# Editing a minibinder against holo-[acyl-carrier-protein] synthase

Target, holo-[acyl-carrier-protein] synthase from Bacillaceae: MIKGIGVDIIELKRIEKIIQRKPRFLNRILSDAEMTLYNQLPSSKRKIEFLAGRFAAKEAYSKAEGTGIGVHHSFQSIEILRGASGQPLIYREGKLKENVHLSISHSEAYAIAQVVIEHSLQ

Starting minibinder, 65 residues: STILRDLETIERKLPTVSESTTRSILHIITRIRRIMRRRRGGDRRVRERAEDLIDIAKLMLKLPW

Here is the predicted structure of the unmutated complex.
């Protein structure tokens, strides 16, 4: 049973422009673990897609929860790491959120993320 | 100041976004106002924090740079 749904879309050019002007902006969005992943990416195009996807995903997550970012979550406190199959997984305070499902997609101009939160099963 | 002008722009755009996004942005605005109230002699790191929060809010509102 679905507890919440959130979607967000972001233009890649908006992310690119802010990073060009203020490279330290990365530290406001990415956790340390995500920063390590970001730094391993082979091109600026891939880096922009990664950051845009993470921003959209964290925004979508906060919409699905209905809590908004900044009360109980910062952008950095929502970590998106890869599972064994390469799927994106959401961690909070080091704990995998098994009832949260995330998908991230890109076009040439946009990144989009969708989050579905299920009720915990007993 | 540029920060105050940005805050006015952000507040004007609040009716265009969802309730959840509004809640996030209002929290960000509160943090910015608190930072500005506690500012001491134009501390650069304090100003940079407020400017970063403004940039996050602009990104969430899809505002131009």
């Amino acid at each position: 049973m679905i507890k919440g749904i959130g979607v967000d879309i972001i233009e890649l050019k908006r992310i690119e422009k802010i990073i060009q002007r203020k490279p330290r902006f990365l530290n406001r969005i990415l956790s340390d673990a995500e920063m390590t992943l970001y730094n391993q990416l082979p091109s600026s195009k891939r880096k922009i897609e990664f950051l845009a996807g993470r921003f959209a995903a964290k925004e979508a997550y906060s919409k699905a929860e209905g809590t908004g970012i900044g009360v109980h979550h910062s952008f950095q406190s929502i970590e998106i790491l890869r599972g064994a199959s390469g799927q994106p997984l959401i961690y909070r305070e080091g704990k995998l959120k098994e009832n949260v499902h995330l998908s991230i997609s890109h076009s040439e101009a946009y990144a989009i993320a969708q989050v579905v939160i299920e009720h915990s099963l007993q | 100041s540029t920060i105050l002008r940005d805050l006015e722009t952000i507040e004007r755009k609040l009716p265009t976004v969802s309730e959840s996004t509004t809640r996030s942005i209002l929290h960000i605005i509160t943090r910015i106002r608190r930072i500005m109230r506690r500012r001491r002699g134009g501390d650069r790191r304090v100003r940079e924090r407020a400017e970063d929060l403004i940039d996050i809010a602009k990104l969430m509102l899809k505002l131009p740079w």

The site on the target combined a hydrophobic patch (I10, I15, I18, F25, I29, F55, F75), a basic rim (R14, R21, K22, R24, R28), the acids D8 and E59, and a glycine-rich stretch from G66 to H73. The binder met that stretch with helix 2, and the patch and rim with helix 3 and its tail. All structures and binding outcomes here came from computation, not experiment. Each design was compared with the reference, the best design up to that point, beginning with the starting sequence.

1. I56S was predicted to be damaging. In helix 3, the binder's isoleucine had rested against target F25, I29 and F75, whereas the serine design could not be placed reliably. A small polar side chain probably left this hydrophobic surface poorly covered.

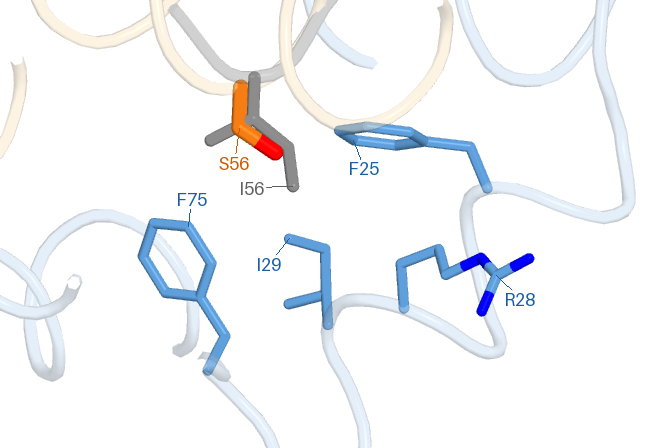
I56S near target F25, I29 and F75, with the old side chain gray, the new one orange and target residues blue. Dashes in these pictures mark polar contacts in a single prediction; the text follows the consensus of the predictions, so the two can differ.

2. R23K ranked about level with the reference. From helix 2, both arginine and lysine hydrogen-bonded to the backbone of target G66, suggesting that either long donor would serve. Binder M60 also gained contact with target F75, but edits that merely tied were not kept.

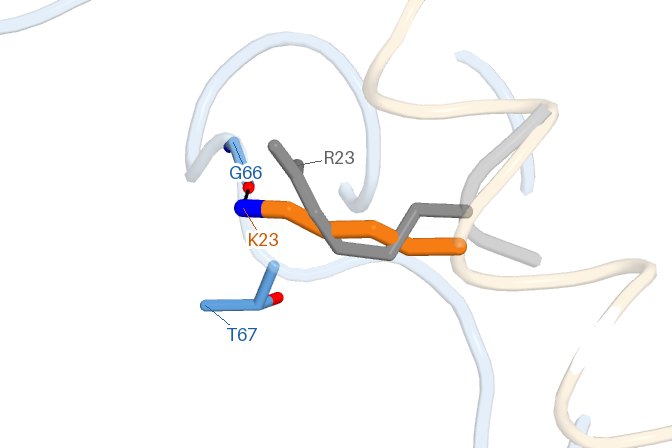
R23K beside target G66 and T67.

3. R49A was predicted to be tolerated. The helix 3 arginine had only grazed target R28, and alanine did the same, so shortening the side chain apparently sacrificed little.

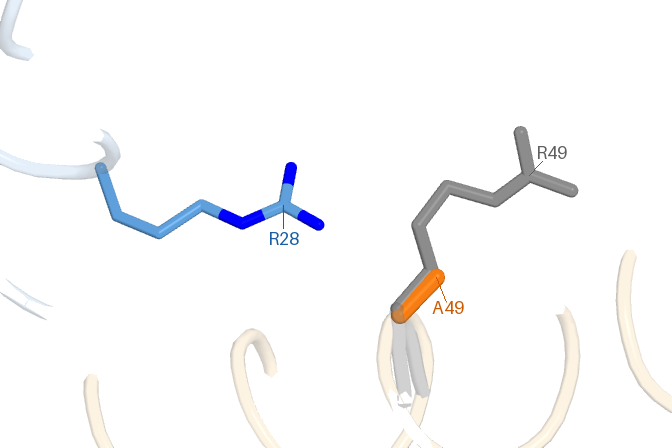
R49A beside target R28.

4. H27R left the ranking essentially unchanged. The helix 2 histidine had touched target G70 and V71 and hydrogen-bonded to the G70 backbone. Arginine stayed against G70 but bonded to the backbone of target T67 and G68, while binder M60 lost target F55. The exposed backbone here seemed to offer interchangeable partners.

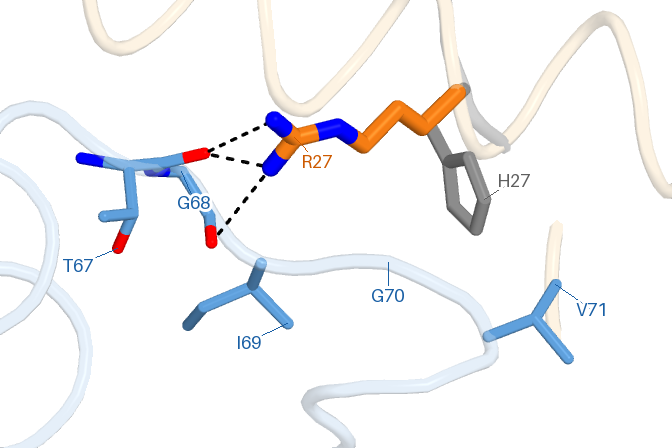
H27R along target T67 to V71.

5. With E48F, the design ranked worse. The helix 3 glutamate had formed a salt bridge with target R24, and no dependable binding arrangement emerged with phenylalanine. Lost charge pairing, added bulk at the polar rim, or both may have been responsible.

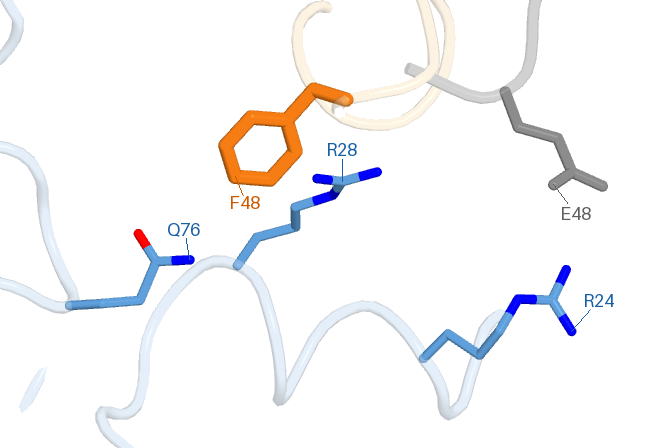
E48F laid onto the earlier design's pose, near target R24, R28 and Q76.

6. R49E + L63I was predicted to be advantageous and became the reference. Binder E49 settled against target R28, which the arginine had hardly reached. In the tail, I63 kept leucine's backbone hydrogen bond to target R14. Replacing a positive charge with a negative one beside the basic rim plausibly helped, although this design alone could not separate the edits.

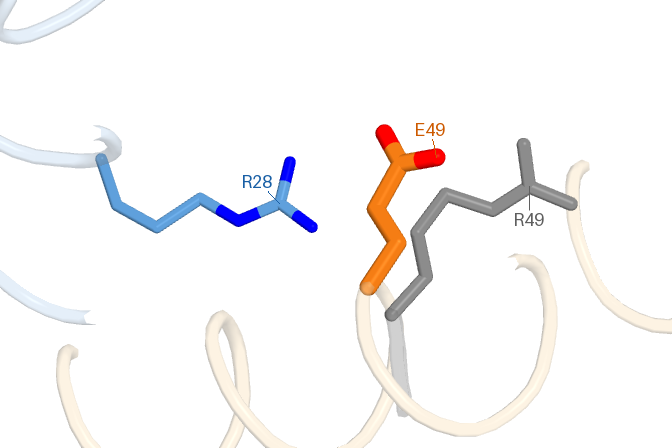
R49E next to target R28.

7. I32V made no appreciable difference to the ranking. Neither side chain at this helix 2 position made lasting contact with the target. Binder M60 lost target F55 and binder W65 lost target K17, apparently at little cost.

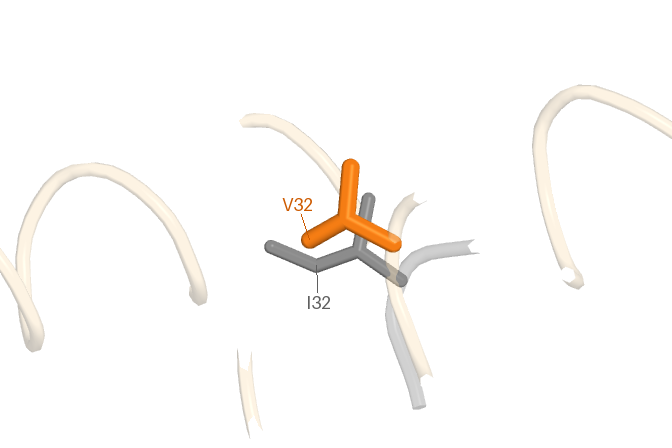
I32V, with no target residue near enough to draw.

8. E8R was predicted to be tolerated, leaving the reference in place. This helix 1 position had no sustained target contact before or after, which probably explains why even a charge reversal mattered so little.

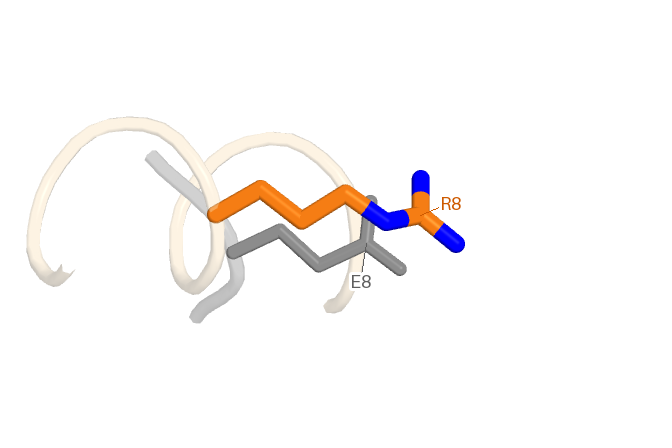
E8R, with no target residue within drawing range.

9. D52W + L59Y ranked far worse. In helix 3, D52 had formed salt bridges with target K22, R24 and R28, while L59 had nestled among target I10, R14, I15, F25 and F55. The edited binder had no trustworthy placement. Tryptophan removed a well-matched charge and tyrosine may have crowded the pocket, but their shares of the loss remained unknown.

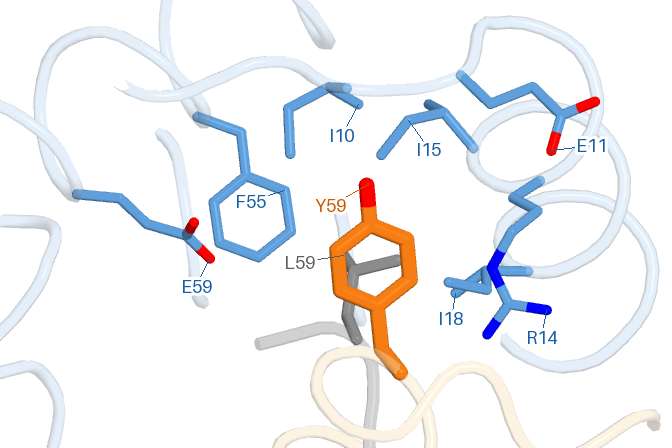
L59Y among target I10, R14, I15, I18 and F55.

10. For M60R, the ranking stayed about the same. The helix 3 methionine had contacted target F55, E59 and F75. Arginine gave up F75 and added a salt bridge with E59, while binder R23 and H27 lost packing against target T67 and G70, respectively. The gain and losses may have cancelled, and methionine was retained.

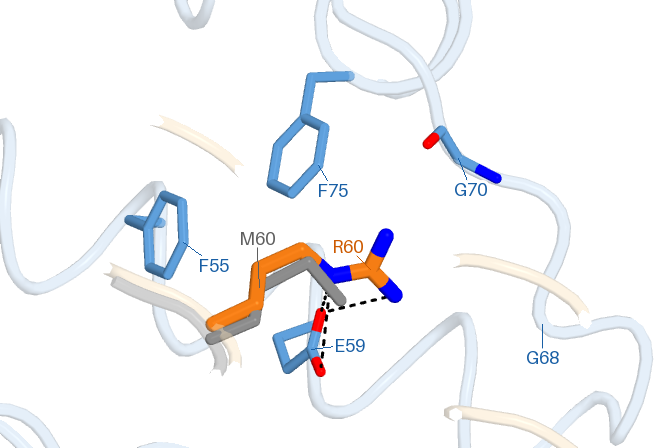
M60R near target F55, E59 and F75.

11. S24R ranked better and was carried forward. The helix 2 serine had touched target G68 and hydrogen-bonded to the backbone of target I69. Arginine instead formed a salt bridge with target E59. This longer reach to an acid seemingly outweighed the loss of binder K58's backbone bond to target R14, and of packing by binder L59 and M60 against target I10 and F55, respectively.

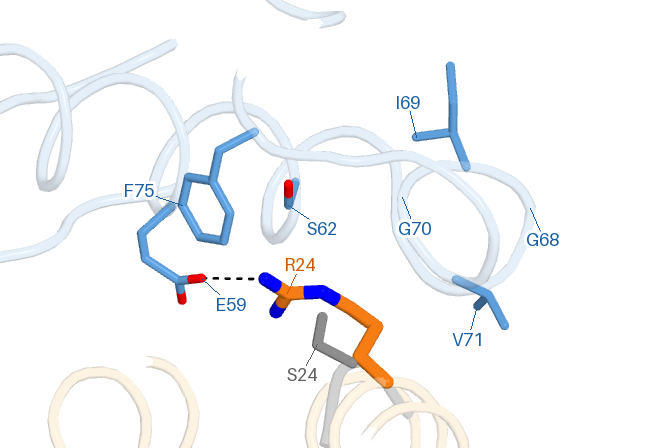
S24R with target E59, S62, G68 and I69.

12. D55R was predicted to be damaging. The helix 3 aspartate had paired with target K22 and leaned on target F25. Arginine still touched both but put a positive charge beside the lysine, making repulsion a likely cause. Binder E48 also lost its salt bridge to target R24, although binder D52 gained contact with F25.

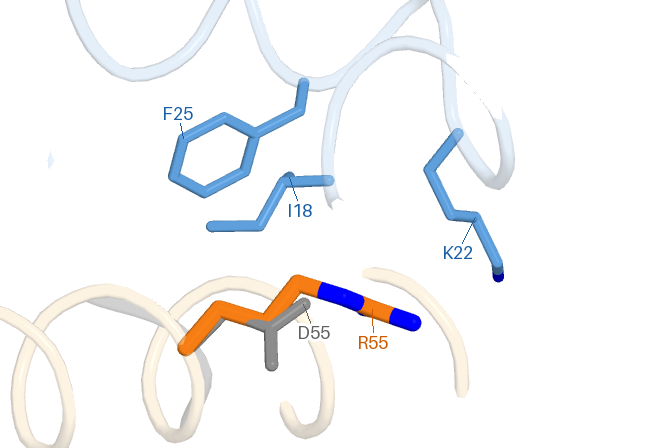
D55R facing target I18, K22 and F25.

13. The K62Y design ranked worse. Tyrosine preserved this tail position's hydrogen bond to the backbone of target I9, but lost the salt bridge with target D8 and traded a backbone bond to target R14 for packing. Gains elsewhere, including a salt bridge from binder E51 to target R24, did not compensate, suggesting that the lysine's charge mattered.

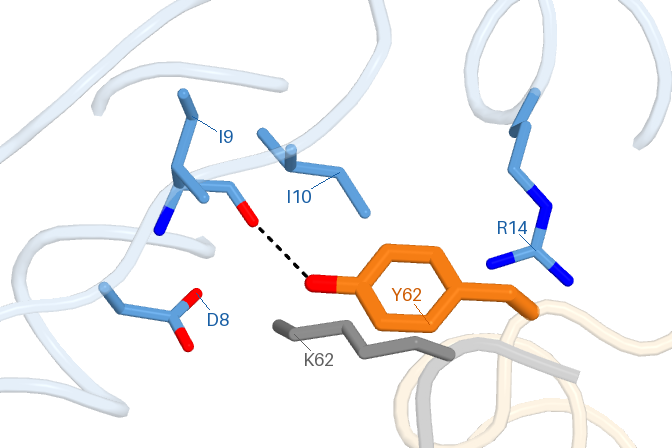
K62Y beside target D8, I9, I10 and R14.

14. E49S was predicted to be damaging. Binder E49 had lain against target R28, whereas serine made no persistent contact. Since arginine and alanine had ranked alike here, the result suggested that glutamate offered a benefit of its own, perhaps by bringing negative charge toward the rim.

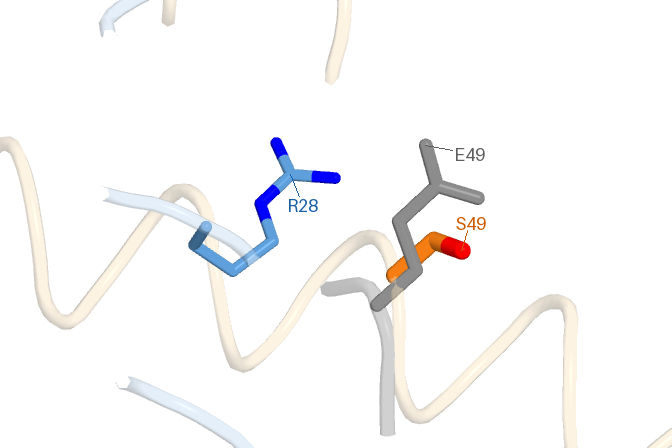
E49S near target R28.

15. I56L ranked better, giving a new reference. Leucine kept target F25 and F75 but released I29. Binder R24 gained target H73, and binder M60 gained F75. Less favorably, binder R31 approached the like-charged target R28, and binder E48 lost its salt bridge to target R24. Leucine's different branching may have suited the aromatic surface, though these mixed changes gave no clear explanation.

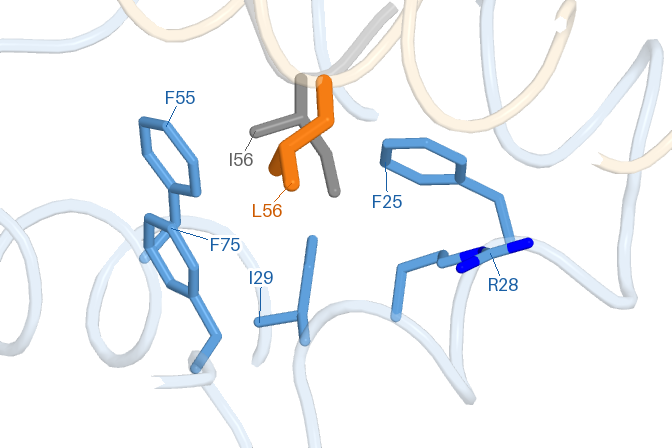
I56L among target F25, I29, F55 and F75.

16. D52N + L59G was predicted to be severely damaging. Asparagine removed the charge that had engaged target K22, R24 and R28, and glycine removed the side chain lodged among target I10, R14, I15, F25 and F55. No credible complex resulted. As in design 9, both positions changed together, so neither could be blamed alone.

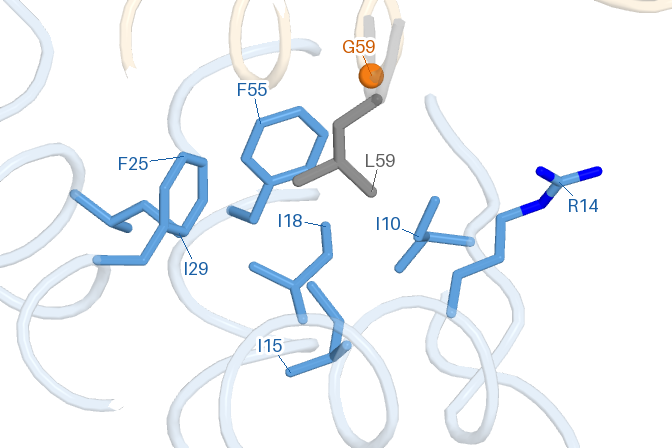
L59G laid onto the earlier design's pose, among target I10, R14, I15, F25 and F55.

17. E49F + L56I ranked worse. Binder F49 lay against target R28, which glutamate only brushed in this reference, while binder I56 kept target F25 but lost F75. Binder S20 and R24 also lost target G66 and H73, respectively. Designs 14 and 15 suggested that removing the acid and restoring isoleucine could each have contributed.

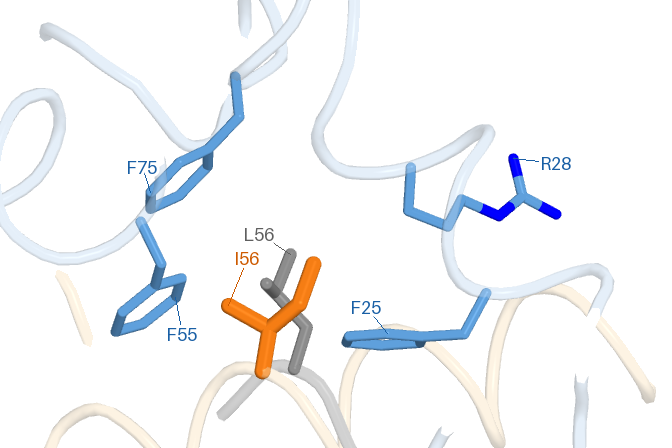
L56I near target F25, R28, F55 and F75.

18. W65V was predicted to be advantageous and was kept. At the binder's C terminus, tryptophan had contacted target I18, while valine touched both I18 and R14. The compact hydrophobic side chain may have fitted more readily against this target helix.

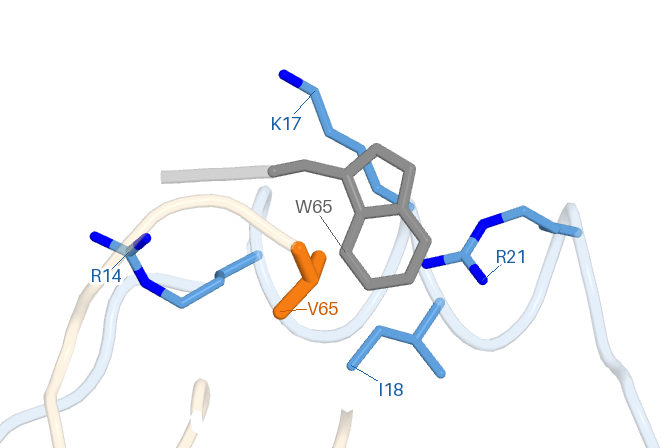
W65V beside target R14, K17, I18 and R21.

Design 18 was the best overall. It carried S24R + R49E + I56L + L63I + W65V and ranked far better than the start in predicted binding.

Final sequence: STILRDLETIERKLPTVSESTTRRILHIITRIRRIMRRRRGGDRRVREEAEDLIDLAKLMLKIPV

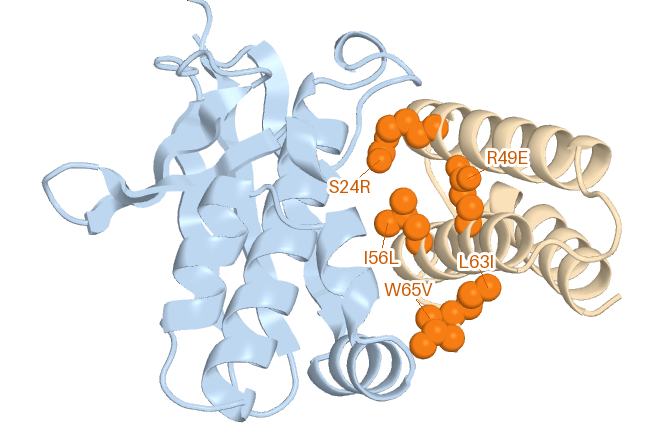
The final complex, with the target pale blue, the binder pale orange and side chains that differ from the start as orange spheres.

The predictions favored a hydrophobic center flanked by matched charges. At the center, binder L56 covered target F25 and F75, ranking above isoleucine, which in turn ranked above serine. Binder L59 sat among target R14, I15, I18, F25 and F55. Toward the target's basic rim, acids were favored at binder positions 48, 49, 52 and 55, although 52 and 59 were only ever edited together.

The target's acids called for long basic side chains, with binder R24 pairing with target E59 and binder K62 with target D8. In the binder's tail, position 63 held target R14 through its backbone, and valine was preferred to tryptophan at 65. Binder positions 8, 23, 27, 32 and 60 tolerated the edits tried without gain. The predictions argued against a small polar residue at 56, a positive charge at 55, aromatic replacements for the charges at 48 and 62, and, most strongly, giving up D52 and L59 together.